# Recognizing a Charged Helical Surface on Epsin-2

The ENTH domain of Epsin-2 from Saccharomyces cerevisiae presents a site where nonpolar side chains lie among charges of both signs. An antibody must cover the former while compensating the latter for the water they lose. All structures here, and all verdicts on binding, are computed rather than measured.

Target: NMMKGYSSTQVLVRDATANDSRTPSIDTLDDLAQRSYDSVDFFEIMDMLDKRLNDKGKYWRHVAKSLTVLDYLVRFGSENCVLWCRENFYVIKTLREFRHENESGFDEGQIIRVKAKELVSLLNDEERLREER

Starting antibody Fv: VH: QVQLVESGGGLIQPGGSLRLSCAASGFTFSDYSMSWVRQAPGKGLEWVSVIYDGGSTNYADSVKGRFTISRDNSKNTLYLQMNSLRAEDTAVYYCARMGFWGDKSGYWGQGTLVTVSS VL: QSALTQPPSASGSPGQSVTISCTGTSSDVGGFSYFSWYQQHPGKAPKLMIYEDDERASGVPDRFSGSKSGNTASLTVSGLQAEDEADYYCSSYDVRRGIFVFGGGTKLTVL

Backbone model:
């Protein structure tokens, strides 16, 4: 029960983007969105998401879940989340070409490409994004 | 087997224009970003431009405003329109599929020589 | 000038190991993505040797290995052979600028 140098925000982001079969809960996503309004929590959230968006193919769940969290934050979190995505737009755009197959040849990268395309589309449509917020 | 074949190089005077083509085969062309990379005689590799699978583009500062990358997915062909050519643009131009994440092979064509000289 | 710095030359005797470094200028988070290494023999197109920092490309012998520590990527060629004499380039994607970059290249000489 002892945190090994991680803040409660860092623990929450790590759990939401863990390399396992779980899906981040709406409660967790809402908590992260609320925390994104605090400047210290915001930077801790984005630092972890940035690292996990850039993970290797075998950690594709880190990448996929980080896109899920980021999409939620762009819609329901601080406006700084939108700004961060625009300042780091090339990371998101290149994930539309993320490739990874498991040992059986199954395309684990497809979900990442779909999520990246959807997020890029949202970020490029300022009128739609404003309406959804 | 992935194959990339460049064409359209040649001798041109400064200020001139030239259009390079790259014919691609052996993969689903429309799914991948494509790049142009050049190499001046006796010098190193210099990335020139990229076009993403969605059609957006980016350029090296040295060619911005003069070069335009484009693609025709129906013909599996990548293009580079080079305008206002300068002597320093003299190089072998390579068509390349450069990977980001998870792409375990980088594929390059044989190159086409562009010489910009009076 | 390239944002990736390589030594201009390296050398070794047959059977020895040689390591070529590639150092990025950025010290901040989100600078460069994963590093790739290309081998280029005279008159030939570059050939991918290493991708994702340490993964060998198809058909590349296991005596070629890659690693990364911080903003420095390394290519190690062990059991050096005459055919390894070539130019070697590191490459990465600058995620902040959305551009690919190449190192200046290292000429590897087998003595």
């Amino acid at each position: 029960n002892m945190m090994k140098g991680y803040s409660s925000t860092q623990v929450l982001v790590r759990d939401a983007t863990a390399n396992d079969s779980r899906t981040p809960s709406i409660d967790t996503l809402d908590d992260l969105a609320q925390r994104s309004y605090d400047s210290v929590d915001f930077f801790e959230i984005m630092d972890m998401l940035d690292k996990r968006l850039n993970d290797k193919g075998k950690y594709w769940r880190h990448v996929a879940k980080s896109l899920t969290v980021l999409d939620y934050l762009v819609r329901f979190g601080s406006e700084n989340c939108v700004l961060w995505c625009r300042e780091n737009f090339y990371v998101i755009k290149t994930l539309r070409e993320f490739r990874h197959e498991n040992e059986s040849g199954f395309d684990e990268g497809q979900i990442i490409r779909v999520k990246a395309k959807e997020l890029v589309s949202l970020l490029n449509d300022e009128e739609r994004l404003r309406e959804e917020r | 087997q992935v194959q990339l074949v460049e064409s359209g190089g040649g001798l041109i005077q400064p200020g001139g224009s030239l259009r390079l083509s790259c014919a691609a085969s052996g993969f689903t062309f429309s799914d991948y970003s494509m790049s142009w990379v050049r190499q001046a005689p006796g010098k190193g590799l210099e990335w020139v431009s990229v076009i993403y699978d969605g059609g957006s583009t980016n350029y090296a500062d040295s060619v911005k405003g003069r070069f335009t990358i484009s693609r025709d997915n129906s013909k599996n062909t990548l293009y580079l329109q080079m305008n206002s050519l300068r002597a320093e643009d003299t190089a072998v131009y390579y068509c390349a599929r450069m990977g980001f994440w998870g792409d375990k092979s980088g594929y390059w064509g044989q190159g086409t020589l562009v010489t910009v000289s009076s | 000038q390239s944002a990736l710095t390589q030594p201009p030359s390296a050398s070794g005797s047959p059977g020895q190991s040689v390591t070529i470094s590639c150092t990025g200028t950025s010290s901040d988070v989100g600078g460069f993505s994963y590093f790739s290494w290309y081998q280029q023999h005279p008159g030939k197109a570059p050939k991918l040797m290493i991708y994702e920092d340490d993964e060998r490309a198809s058909g590349v012998p296991d005596r070629f290995s890659g690693s990364k520590s911080g903003n420095t990527a390394s290519l190690t060629v062990s059991g050096l052979q005459a055919e390894d004499e070539a130019d070697y380039y590191c490459s990465s994607y600058d995620v902040r600028r959305g551009i690919f970059v190449f190192g200046g290249g290292t000429k590897l000489t087998v003595l």

Numbering is sequential along each chain. Antibody residues are marked heavy or light, and all others belong to the target. Each design is made from and compared with the reference, the best design so far.

## The helix face and its flanking loops

The first design is heavy Tyr52Asn + light Tyr93Gln. Heavy Tyr52 skims target Tyr90, Thr94, Arg96 and Glu97, while light Tyr93 rests on Thr94. The pair is predicted to impair binding and is dropped. No reliable pose emerges, so lost aromatic surface is only a possible cause.

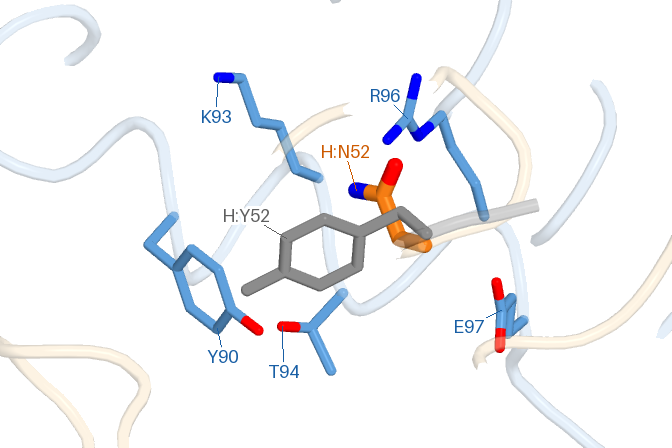
Heavy Tyr52Asn, with the old side chain gray, the new one orange, and target Tyr90, Lys93, Thr94, Arg96 and Glu97 blue. The close-ups each come from a single predicted structure, whose polar contacts are dashed; the discussion ignores those that don't recur across predictions.

Heavy Tyr32Phe + heavy Phe100Asp alters rings that lie against Arg99 and against Thr94 and Glu97, respectively. This design is expected to be a weaker binder. Its placement is uncertain, though a carboxylate near Glu97 could be repelled.

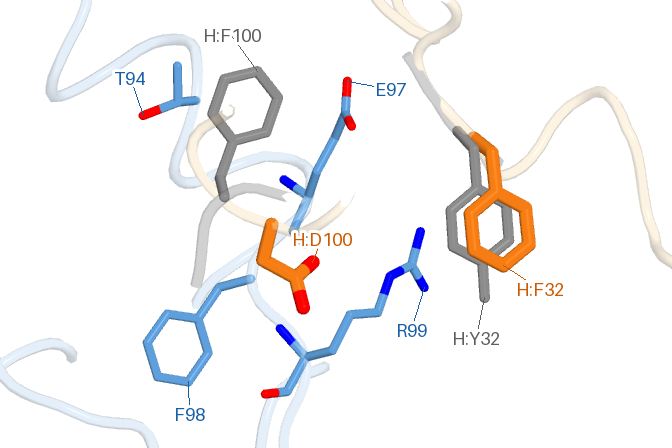
Heavy Tyr32Phe + heavy Phe100Asp, laid onto the reference pose near target Thr94, Glu97 and Arg99.

Heavy Phe100Ser + heavy Gly102Asp replaces the ring over Thr94 and Glu97 and a glycine that grazes Arg99. Predicted binding weakens, again without a dependable pose. The CDR-H3 loop may miss the ring's bulk, the glycine's flexibility or both.

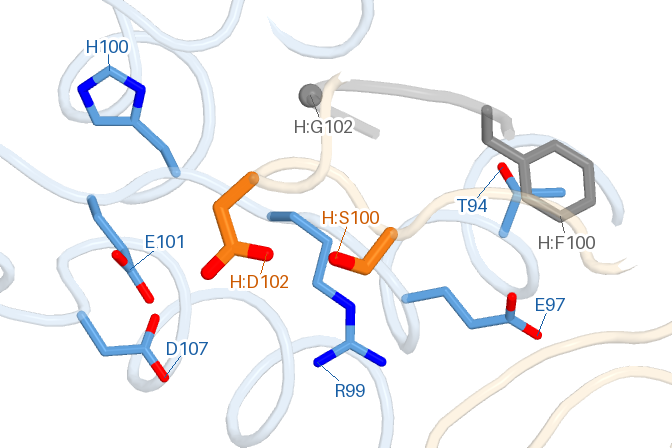
Heavy Phe100Ser + heavy Gly102Asp, laid onto the reference pose near target Thr94, Glu97 and Arg99.

In heavy Trp101Thr + light Gly98Val, the original tryptophan nestles against Asn54, Thr94, Leu95 and Phe98 and hydrogen-bonds to Arg99, backbone to backbone. The glycine brushes Tyr90. The swaps are predicted to impair binding. New contacts cannot be assigned, but threonine probably cannot fill the space an indole leaves.

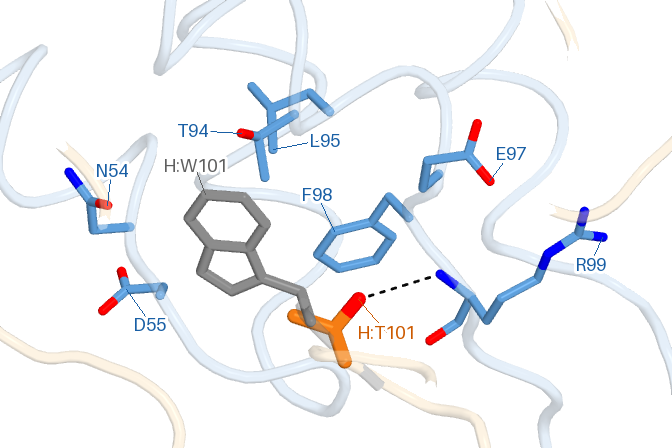
Heavy Trp101Thr among target Asn54, Thr94, Leu95, Phe98 and Arg99.

Heavy Asn58Asp + light Arg97His centres on Tyr90, which hydrogen-bonds to the asparagine and lightly meets the arginine. A weaker binder is expected, so the starting antibody remains the reference. The pose is too uncertain to supply an explanation.

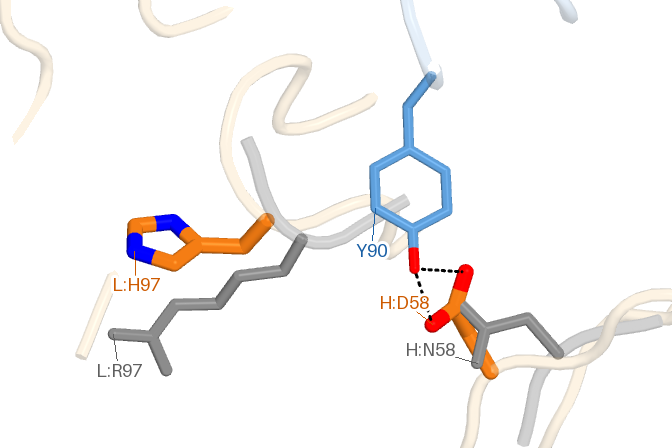
Heavy Asn58Asp + light Arg97His beside target Tyr90.

## The light chain at the Lys56 loop

Light Tyr34His + light Val95Tyr changes a tyrosine that lies along Asn54, Asp55 and Lys56, hydrogen-bonding to their backbone, and a valine that contacts Val91. The pair is predicted to improve binding greatly, and this design becomes the reference.

Light His34 keeps the backbone bond to Asn54 and the contact with Asp55 and Lys56, while light Tyr95 spans Val91 and Asn54. Elsewhere, heavy Tyr52 settles against Lys93, and Lys56 gains contact with light Glu52 and a salt bridge to light Glu55. A smaller ring at one position and a larger side chain at the other may seat the antibody better, but neither swap is tested alone.

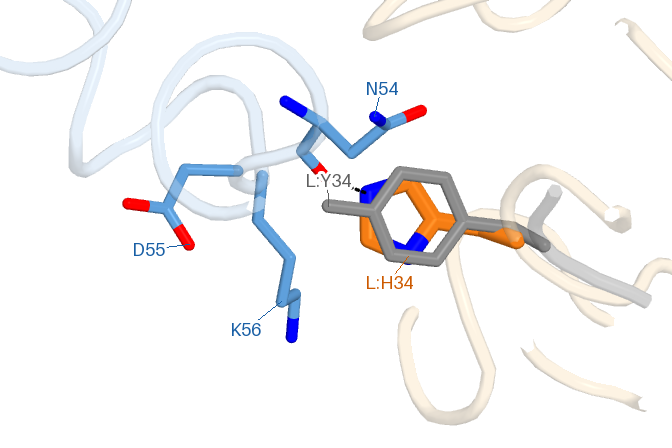
Light Tyr34His beside target Asn54, Asp55 and Lys56.

## The heavy chain at Lys93, Arg96 and Glu97

Heavy Gly54Asp + heavy Lys104Asp replaces a glycine just within reach of Arg96 and a lysine with no lasting target contact. The design is expected to be a stronger binder, and both swaps join the reference.

Heavy Asp54 lies against Arg96 and forms salt bridges with it and Lys93, although light Arg96 loses a bridge to target Asp50. Pairing an acid with this basic patch is a plausible source of the gain. Heavy Asp104 makes no steady contact, yet its charge reversal could also contribute.

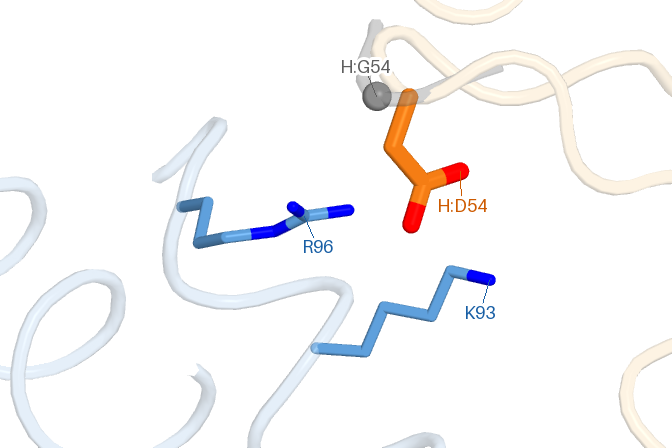
Heavy Gly54Asp with target Lys93 and Arg96.

Heavy Tyr52Glu + heavy Asp54Asn exchanges the ring now resting on Tyr90 and Lys93, along with the acid bridging Lys93 and Arg96. Predicted binding falls sharply. Heavy Glu52 takes over the salt bridges but sits close to Glu97, and heavy Asn54 hardly reaches Arg96. Heavy Ser33, Asp53 and Ser56 also lose polar links. An acid's position apparently matters, and new bridges may not repay the loss of a ring.

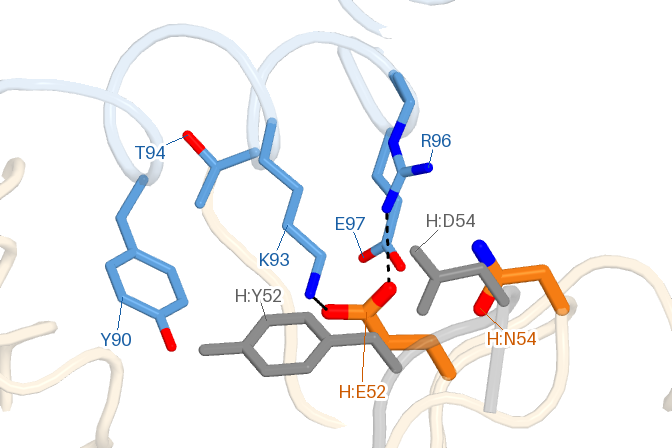
Heavy Tyr52Glu + heavy Asp54Asn near target Tyr90, Lys93, Arg96 and Glu97.

With heavy Asp31Tyr + heavy Ser33Lys, the outgoing aspartate only skirts Glu97 and Arg99, whereas the serine hydrogen-bonds to Glu97. A much weaker binder is expected. Heavy Lys33 keeps the backbone bond and adds a salt bridge to Glu97, while heavy Tyr31 stays marginal. However, heavy Tyr32 leaves Arg99 and heavy Phe100 leaves Glu97, suggesting that the added bulk displaces neighbours.

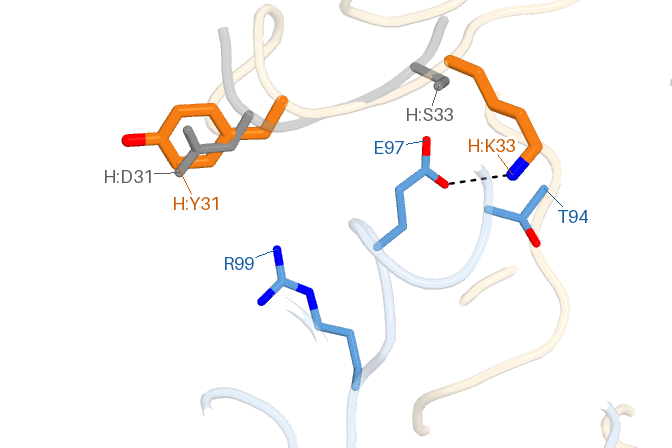
Heavy Asp31Tyr + heavy Ser33Lys near target Thr94, Glu97 and Arg99.

## The CDR3 loops and their neighbours along the helix

Heavy Phe100Gly + light Arg96Gln replaces the ring on Thr94 and Glu97 and an arginine that now lacks a steady partner. This combination is predicted to impair binding. Neither new residue engages the target, Tyr90 loses its contacts with heavy Tyr52 and Asn58, and Lys93 loses its bridge to heavy Asp54. The ring may help hold CDR-H2 in register with the helix.

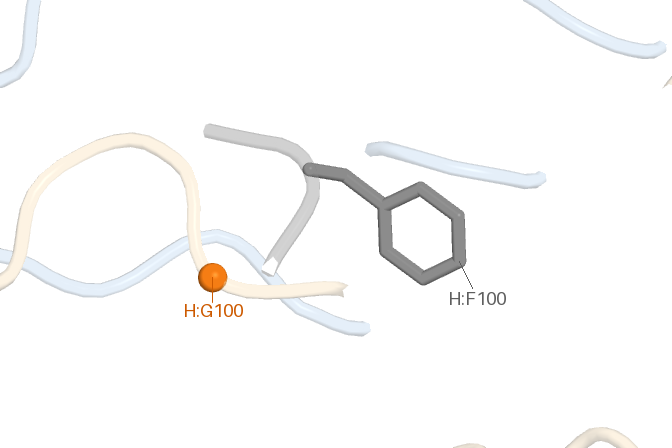
Heavy Phe100Gly, with the reference laid onto the new pose and no target residue near enough to draw.

Light Tyr93Asp + light Tyr95Ala concerns one ring covering Tyr90 and Thr94 and another covering Asn54, Tyr90 and Val91. The predicted loss of binding is large. The aspartate finds no stable contact, and the alanine scarcely meets Tyr90 and Val91. Heavy Tyr52, heavy Phe100 and light Glu52 lose contacts too, so the rings probably support the wider fit.

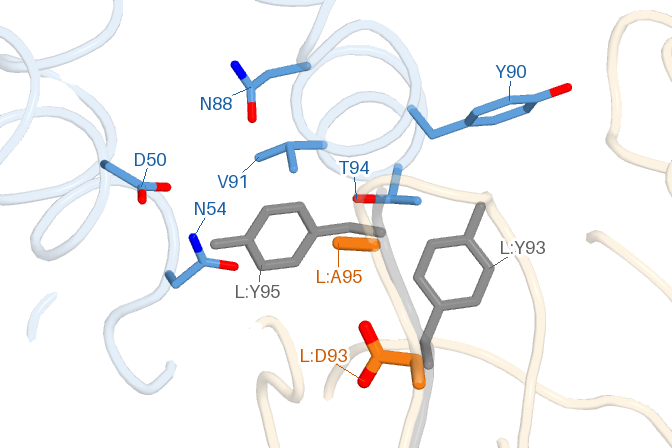
Light Tyr93Asp + light Tyr95Ala facing target Asn54, Tyr90, Val91 and Thr94.

In heavy Asp103Phe + light Arg97His, the old aspartate leans on Arg99 and the arginine brushes Tyr90. The result is expected to be a far weaker binder. Heavy Phe103 has no steady contact, and light His97 remains peripheral. Heavy Phe100 and light Tyr95 gain contacts, but CDR-H2 loses packing on Lys93 and salt bridges to Lys93 and Arg96. Removing an acid near Arg99 may hurt, though local contacts do not explain the distant losses.

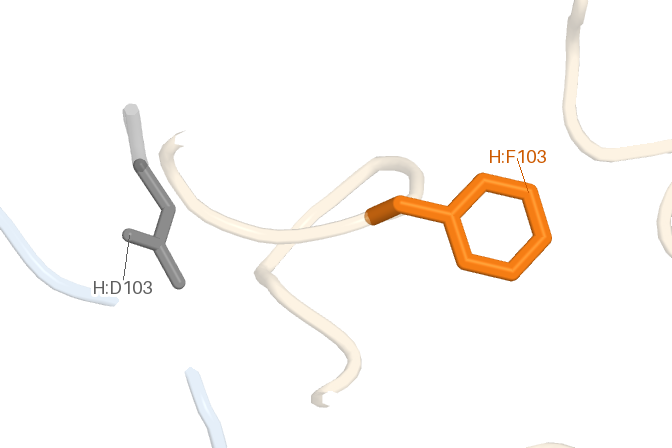
Heavy Asp103Phe, with the reference laid onto the new pose and no target residue within drawing range.

Light Tyr95Pro + light Gly98Glu changes the ring across Asn54, Tyr90 and Val91 and a glycine at the edge of Tyr90. Binding is predicted to weaken. Proline retains only Tyr90, and light Glu98 bridges to Lys93, which parts from heavy Tyr52 and Asp54. Despite fresh contacts at Lys58 and Arg99, the design seems to give up packing for a salt bridge that merely replaces another.

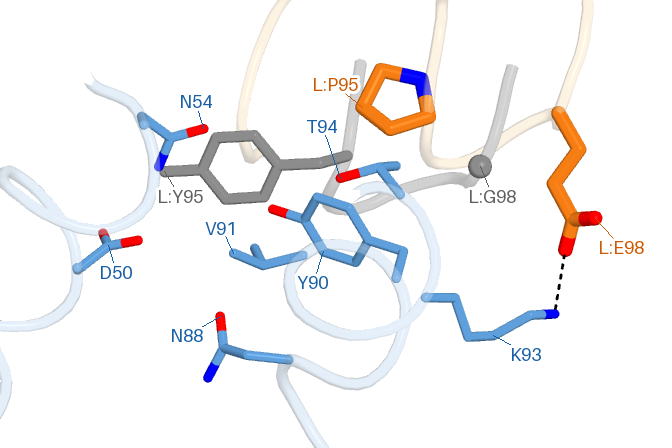
Light Tyr95Pro + light Gly98Glu near target Asn54, Tyr90, Val91 and Lys93.

Heavy Tyr52Phe + heavy Phe100Gly alters the ring against Tyr90 and Lys93 and the ring against Thr94 and Glu97. The pair is predicted to impair binding. Heavy Phe52 makes only glancing contact and heavy Gly100 none that lasts. Light Arg96 gains links to Asp50 and Asn88, but Tyr90 loses heavy Asn58 and light Tyr93. The missing ring is a likely cause, although the hydroxyl may matter too.

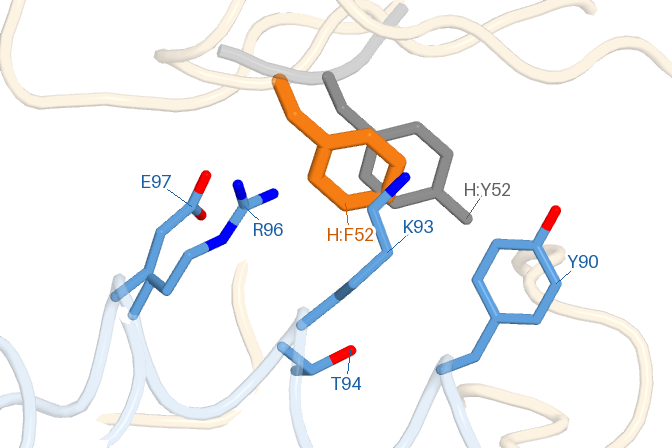
Heavy Tyr52Phe beside target Tyr90, Lys93, Arg96 and Glu97.

## The whole interface

The best design carries light Tyr34His + light Val95Tyr + heavy Gly54Asp + heavy Lys104Asp. Its interface is modelled with confidence, and it is expected to be a far stronger binder than the start.

Final Fv: VH: QVQLVESGGGLIQPGGSLRLSCAASGFTFSDYSMSWVRQAPGKGLEWVSVIYDDGSTNYADSVKGRFTISRDNSKNTLYLQMNSLRAEDTAVYYCARMGFWGDDSGYWGQGTLVTVSS VL: QSALTQPPSASGSPGQSVTISCTGTSSDVGGFSHFSWYQQHPGKAPKLMIYEDDERASGVPDRFSGSKSGNTASLTVSGLQAEDEADYYCSSYDYRRGIFVFGGGTKLTVL

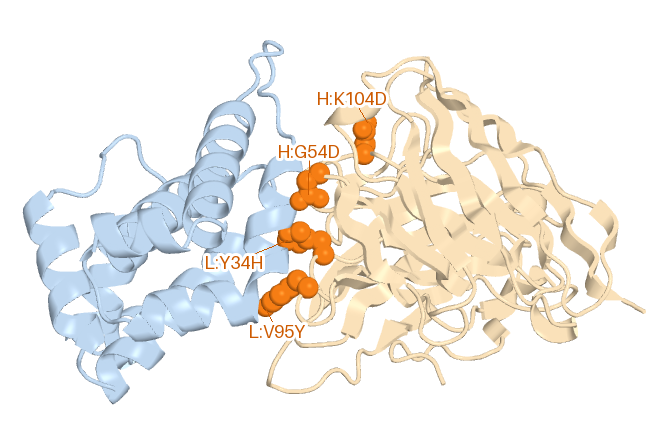
The final complex, with the target pale blue, the antibody pale orange and the changed side chains as orange spheres.

The predictions favor aromatic cover over the helix: heavy Phe100 and Trp101 around Thr94, and heavy Tyr52 with light Tyr93 and Tyr95 around Tyr90. Hydrogen bonds come from compact polar residues, namely heavy Ser33, Ser56 and Asn58 and light His34. Acids suit the basic patches, with heavy Asp53 and Asp54 at the Lys93 and Arg96 patch, heavy Asp103 by Arg99, and light Glu52, Asp54 and Glu55 around Lys56.

They disfavor trading the central rings for small or polar residues, crowding Glu97 or placing another acid beside it, and adding salt bridges at the expense of existing packing. Because every swap comes in a pair, these preferences are firmer for regions than for single positions.